The surface we are looking at belongs to a DUF3297 family protein from Bosea, possibly just one domain of it. A nanobody covers a patch made of several strands, a short helix and the loops around them, where exposed hydrophobic side chains sit next to acidic ones.

Here is the target: MTETLPDRLSSNPNSPFYNEELLAKDIGVRFKGAEKTNVEEYCVSEGWVRLTAGNAKDRHGNPMTIKLKGTVEPYFRKAD

And here is the starting nanobody: QVQLQESGGGLVQPGGSLRLSCAASGDASSIKKLGWYRQSPGKQRELVATISRDGITNHVYSVKGRFTISRENAKNAWYLQMNSLKPEDTGVYYCHAVIGISNSSWGQGTQVTVSS

The predicted pose of the binder on its target:
Amino acid sequence: MTETLPDRLSSNPNSPFYNEELLAKDIGVRFKGAEKTNVEEYCVSEGWVRLTAGNAKDRHGNPMTIKLKGTVEPYFRKAD
Amino acid sequence: QVQLQESGGGLVQPGGSLRLSCAASGDASSIKKLGWYRQSPGKQRELVATISRDGITNHVYSVKGRFTISRENAKNAWYLQMNSLKPEDTGVYYCHAVIGISNSSWGQGTQVTVSS
């Protein structure tokens, strides 16, 4: 298996870091050793995640997000 | 949390048409992009078409001109209109919702069979 997760990945379809094929797979993200399920974007080399801030939306309908610094470990939940 | 349910599959003759539906329950407003995928026996699941929250659609080459993805925001429903069906379109069709990197959802699938 040569498939790997990229250094940076976004779930925003308008982002250059969006990846249709990867997002169709079952991806997990650990942040500071703990699993996070509300991850909108991560960057391993810069050491951050962008998380959804609850169910809050801005006036344009976009989710409110926050950026947290720390160790990021993306992985595939289901290995072949 | 978002749950998806496909419907509209069935048996159809070559050249026929079907319309698949994908209904979302839960926090459907969190869906950023919805895609239709299909899986033929013994093969990997493959992308068929996507539609973004902004309404931008994409269709894979093998279905362009025959399949059309659409959505009805008021009903939290997405559709795949399949025309000019061929035996090679046979498979289980799934809808998939992108919510976040580690938070996506698949439907259970609906069978489409194209055979005489």

Nothing here is measured in a lab: structures and outcomes alike come from computer prediction. Residues are numbered sequentially along each chain, without an antibody numbering scheme.

At the start, the binder's CDR1 offers Lys32 and Lys33, which form salt bridges with the target's Glu40 and Glu20. CDR2 reaches the target's loops at Asn14 and Gly61. In CDR3, the binder's Ile101 nestles among the strands, while His96 and Val98 meet the target's helix at Ala24 and Leu23. Every mutation is in the binder, and each design is compared with the best so far, which we call the baseline.

We begin with S104N, in CDR3, and predicted binding goes up sharply. The serine only grazes the target's Leu23, whereas asparagine hydrogen-bonds to that residue's backbone. The longer polar side chain probably supplies the reach to anchor the loop against the helix, even though the binder's Val98 and Ile101 ease away from Leu23. This becomes the baseline.

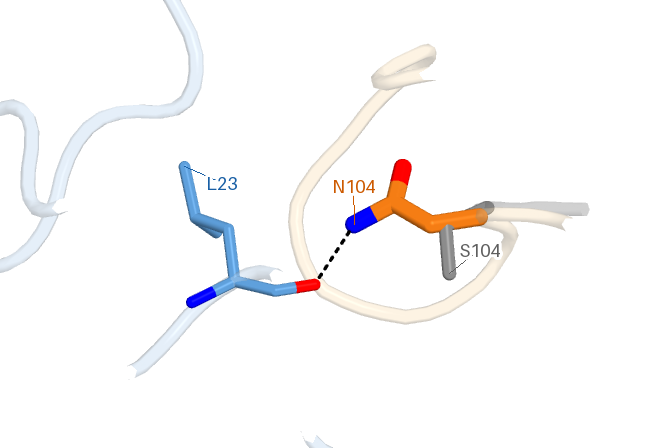
S104N beside the target's Leu23, with the old side chain in gray, the new one in orange and target residues in blue. Here and below, any dashes link polar atoms that lie close in one sampled model; the description keeps to bonds found in a majority of the models.

With S29H, T50W and G100R, one in each CDR, the binder is predicted to rank far below the baseline. All three original residues are small and only skim the target, and the new complex cannot be modelled reliably. Crowding is plausible, but we cannot say which mutation is responsible.

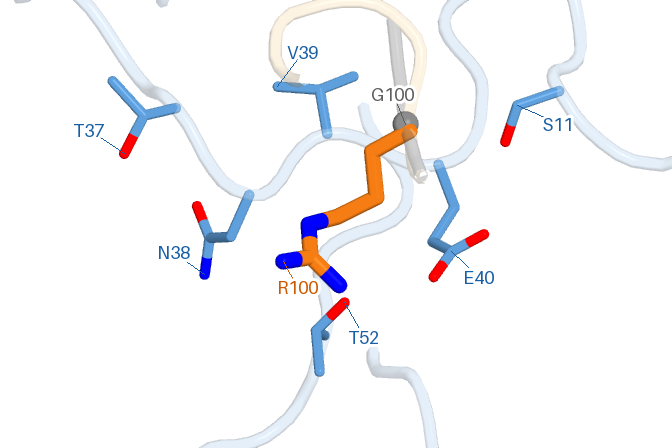
G100R with the target's Ser11, Thr37, Asn38, Val39, Glu40 and Thr52.

The predicted effect of V98N, in CDR3, is that binding gets much weaker. The valine lies loosely against the target's Ser11, Tyr18, Glu20 and Leu23, and with asparagine no dependable binding geometry emerges. Perhaps an amide is costly in this partly hydrophobic spot.

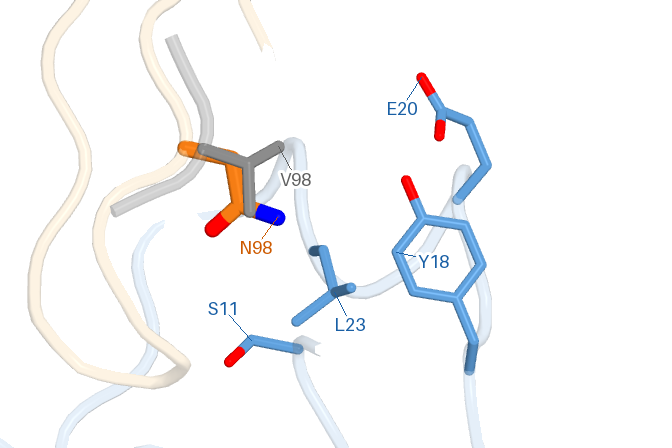
V98N with the target's Ser11, Tyr18, Glu20 and Leu23.

Next come I101K and S102G, and the computed result is a large downgrade. The binder's Ile101 touches a broad set of target residues, including Leu9, Ile27, Val29, Val39 and Tyr42, while Ser102 hydrogen-bonds to the backbone of the target's Lys36 and Thr37. The variant's placement is uncertain. Putting a charge in that hydrophobic site is the obvious suspect, although glycine could also loosen the loop.

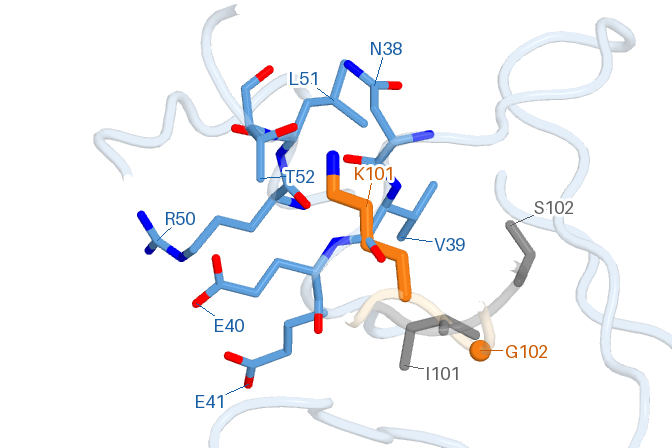
I101K and S102G, laid onto the earlier design's pose, near the target's Asn38 to Glu41 and Arg50 to Thr52.

For K32Y, K33R and S102N together, predicted affinity declines steeply. The binder's Tyr32 spreads over the target's Ser11 to Pro13, Glu40 and Pro63, but loses the lysine's hydrogen bond to Ser11. Arg33 keeps the salt bridge to the target's Glu20 and hydrogen-bonds to Tyr18, while leaving Pro13. Asn102 finds backbone partners at the target's Lys36 and Val39. These plentiful contacts do not readily explain the drop.

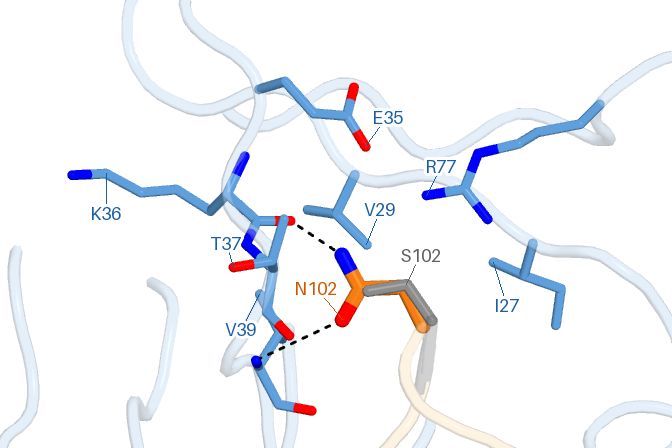
S102N with the target's Glu35, Lys36, Thr37, Val39 and Arg77.

When S102N is introduced alone, predicted binding is essentially unchanged. Asparagine keeps the bond to the target's Lys36 backbone, gives up those to Thr37 and Arg77, and gains one to Val39, apparently an even trade. That points to the CDR1 mutations, singly or in combination, for the previous loss. We keep the serine.

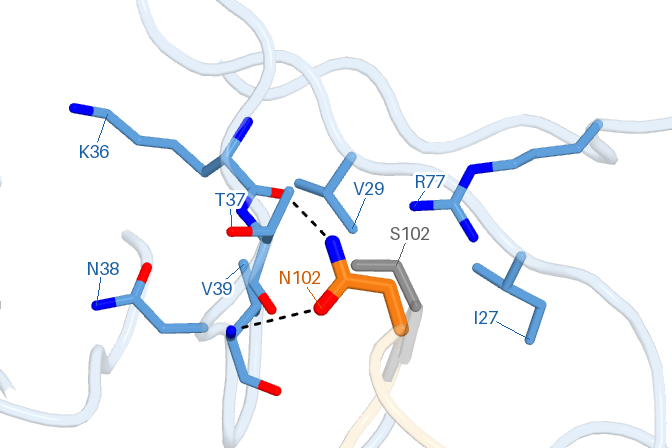
S102N with the target's Lys36, Thr37, Asn38, Val39 and Arg77.

With G100N and N103R, both in CDR3, predicted binding goes up. Where glycine offered little, the binder's Asn100 rests against the target's Val39 and hydrogen-bonds to the Thr37 backbone. Position 103 gives up its own bond to that backbone, so the job seems to pass along the loop. Elsewhere, the binder's Val98 regains the target's Leu23 and Ser52 meets Pro13, while a couple of hydrogen bonds lapse. The mutations share the credit, and both join the baseline.

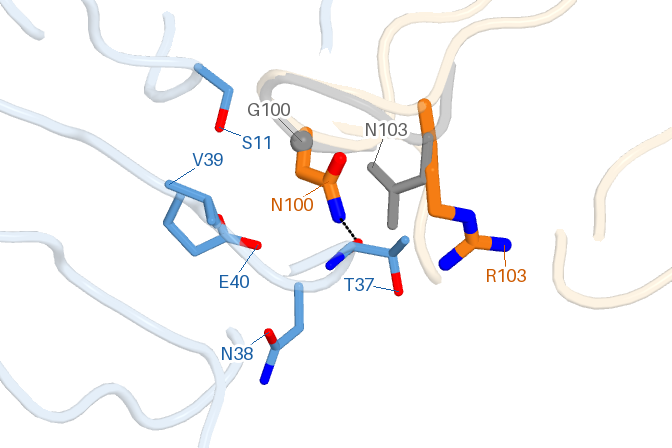
G100N and N103R with the target's Ser11 and Thr37 to Glu40.

With S52T, in CDR2, the binder is expected to rank alongside the baseline. Serine and threonine both lean on the target's Pro13, and the extra methyl group seems to add little. The baseline stands.

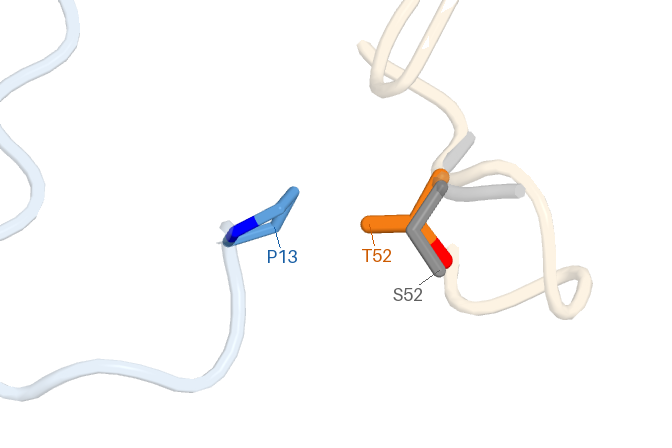
S52T beside the target's Pro13.

The computed effect of H96V, at the base of CDR3, is that binding gets far weaker. Histidine rests on the target's Ala24, and with valine the complex has no trustworthy arrangement. The shorter, branched side chain may fail to reach the helix or to support the loop.

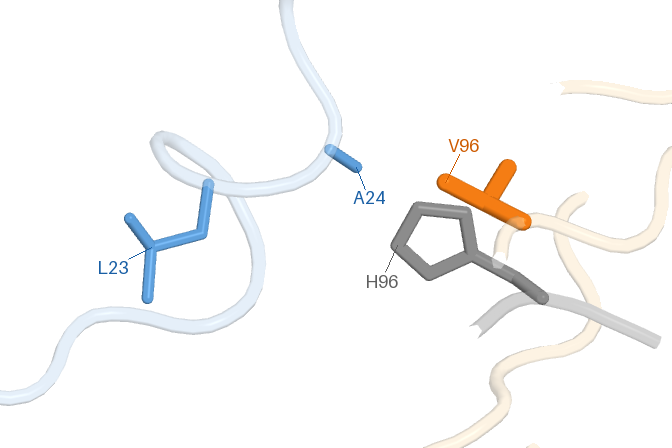
H96V with the target's Leu23 and Ala24.

Now we take A28V, S52T and S102R, which compute as an upgrade. The binder's Arg102 forms a salt bridge with the target's Glu35 and lies along Thr37 and Arg77, despite the latter's matching charge. Position 28 makes no lasting contact either way, and S52T alone was neutral. The new salt bridge is therefore the likeliest explanation, though it is not isolated. All three mutations carry forward.

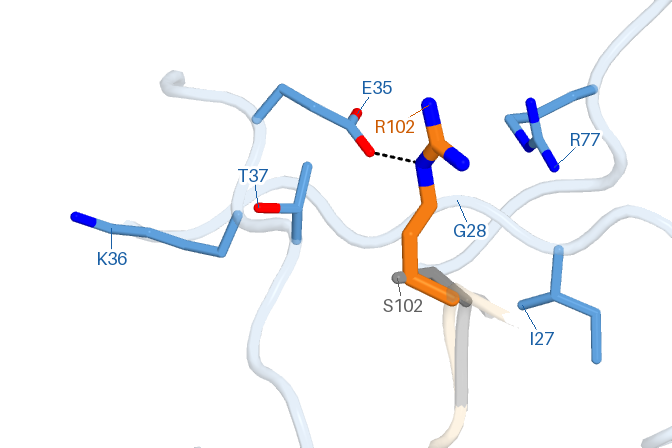
S102R with the target's Glu35, Lys36, Thr37 and Arg77.

For K32N, predicted affinity declines. Asparagine still touches the target's Pro13 and hydrogen-bonds to the Ser11 backbone, but the salt bridge to Glu40 is gone. A short neutral group apparently cannot replace the lysine's reach and charge.

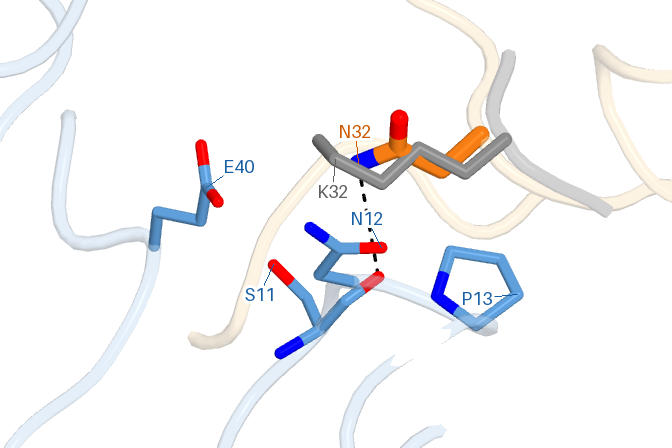
K32N with the target's Ser11, Asn12, Pro13 and Glu40.

When N100G and N104Q are introduced, modelled binding is greatly weakened. Glycine gives up the bond to the target's Thr37 backbone and the close fit against Val39. Glutamine still bonds to the target's Leu23 backbone, but loses Lys25 and Ala24. Two CDR3 anchors loosen at once, and either could account for the fall.

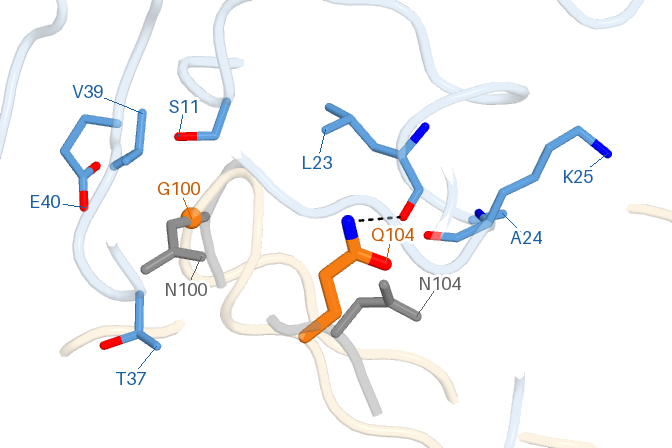
N100G and N104Q with the target's Leu23 to Lys25, Thr37 and Val39.

With T50V, in CDR2, predicted binding goes down a long way. Both side chains only brush the target's Glu20, and the binder's Tyr37 even gains a hydrogen bond to it. The contacts do not explain this result, though the threonine's hydroxyl may matter to the binder's own structure.

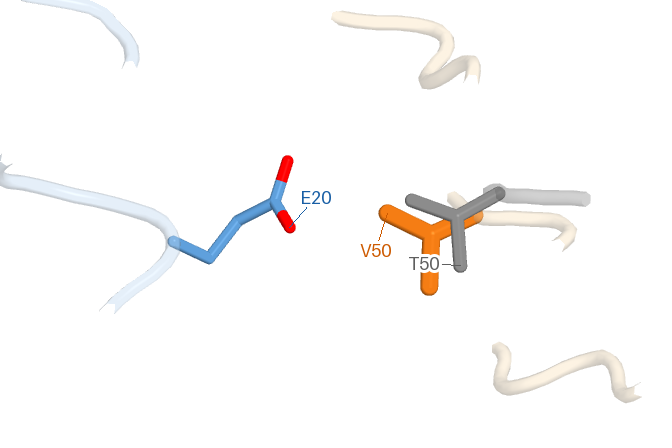
T50V beside the target's Glu20.

With K32Y on its own, the binder is predicted to rank far below the baseline. The lysine spans the target's Ser11 and Pro13 and pairs with Glu40, while the tyrosine version cannot be placed with confidence. Like asparagine, tyrosine lacks the charge, and its ring may also be awkward here.

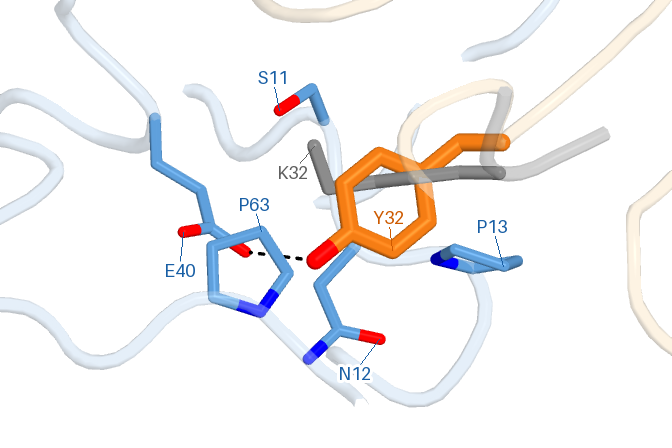
K32Y with the target's Ser11, Asn12, Pro13, Glu40 and Pro63.

The predicted effect of R53D and R102E, two charge reversals, is that binding gets weaker. Position 53 loses its hydrogen bonds to the target's Gly61 and Asn62. Glu102 finds the backbone of the target's Asn38 and Val39, but forfeits the Glu35 salt bridge. The binder's Lys32 and Asn100 also lose their bonds to the target's Glu40 and Thr37. Added negative charge plausibly suits this acidic patch poorly.

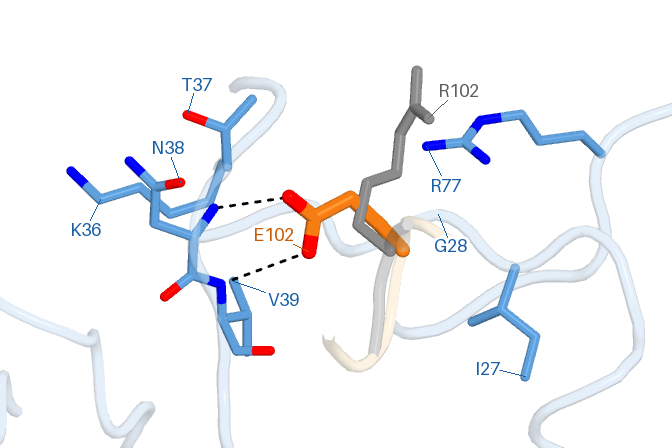
R102E with the target's Lys36, Thr37, Asn38, Val39 and Arg77.

We turn to R53K and V98G, and the calculation shows a downgrade. Lysine keeps the charge but does not hold the target's Gly61 and Asn62 as arginine's branched tip does. Glycine leaves the target's Leu23 without its valine partner. Either loss could matter.

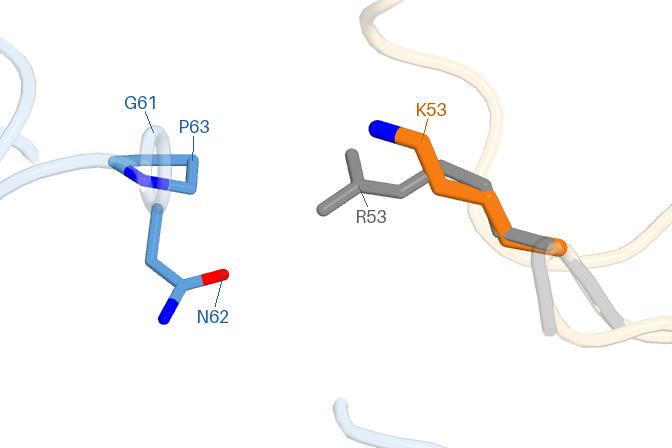
R53K with the target's Gly61, Asn62 and Pro63.

For S29E, K33I and D54L, expected affinity declines heavily. The binder's Ile33 keeps contact with the target's Pro13 and Tyr18, but cannot form the salt bridge to Glu20. Positions 29 and 54 go from faint contact to nothing persistent. The missing charge pair is the leading suspect, with the other mutations not ruled out.

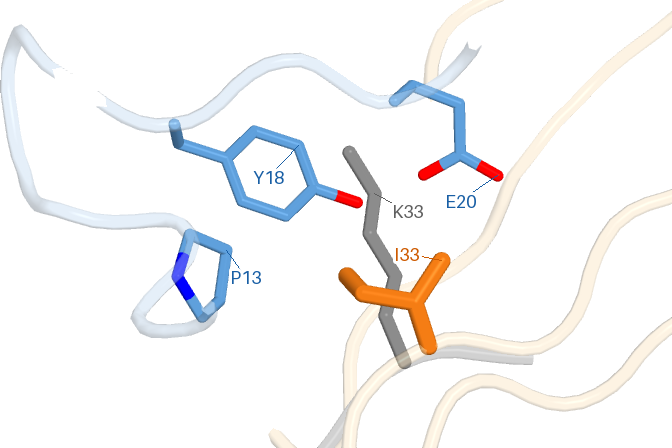
K33I with the target's Pro13, Tyr18 and Glu20.

When I99F and R102M are introduced into CDR3, predicted binding is much weakened. Position 99 stays on the fringe of the target's Ser11 and Glu40. Methionine spreads across the target's Gly28, Val29, Glu35 to Thr37 and Val39, but the Glu35 salt bridge disappears, as does the binder's Asn100 bond to Thr37. Wider contact may not repay those polar losses, or the phenylalanine may distort the loop.

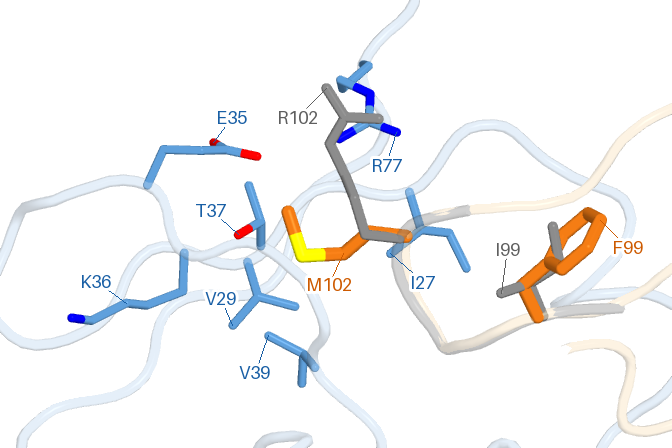
R102M and I99F with the target's Val29, Glu35, Lys36, Thr37, Val39 and Arg77.

With R103K and N104H, predicted binding stays put. Lysine settles closer to the target's Thr37. Histidine keeps the bond to the target's Lys25 backbone and swaps the one to Leu23 for one to Asp26, which may amount to an equivalent anchor. The baseline is retained.

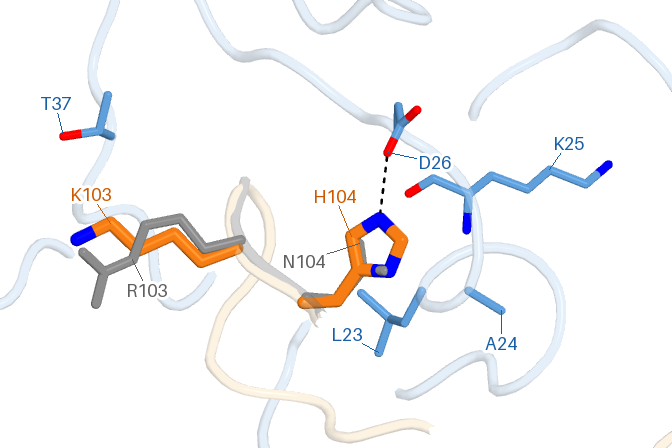
N104H and R103K with the target's Leu23 to Asp26 and Thr37.

The best design overall, then, carries A28V, S52T, G100N, S102R, N103R and S104N. It has a confidently modelled interface and is predicted to bind far better than the starting nanobody.

Here is its sequence: QVQLQESGGGLVQPGGSLRLSCAASGDVSSIKKLGWYRQSPGKQRELVATITRDGITNHVYSVKGRFTISRENAKNAWYLQMNSLKPEDTGVYYCHAVINIRRNSWGQGTQVTVSS

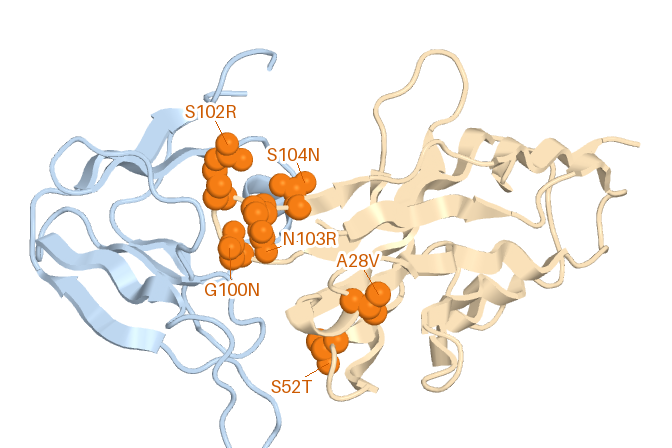
The whole final complex, with the target in pale blue, the binder in pale orange and side chains that differ from the start as orange spheres.

So what does this target want? The predictions favor a hydrophobic center, with the binder's Ile101 set among the target's Leu9, Ile27, Val39 and Tyr42, and with His96 and Val98 against the helix. Around it, they favor polar side chains that reach the target's backbone: asparagine at binder position 100 for Thr37, and at 104 for Leu23 and Lys25. The latter gives the clearest single gain, and histidine also serves there when paired with Lys103.

They also favor positive charges facing the target's glutamates: the binder's Lys32 for Glu40 and, on evidence from combined mutations, Lys33 for Glu20 and Arg102 for Glu35. The binder's Arg53 seems worth keeping for the Gly61 loop, and Thr50 should stay even though its role is unclear. Position 52 accepts serine or threonine.

What the predictions discourage is putting polar or charged groups into the hydrophobic contacts, removing or reversing those positive charges, and adding bulk at the cost of a well-placed hydrogen bond or salt bridge.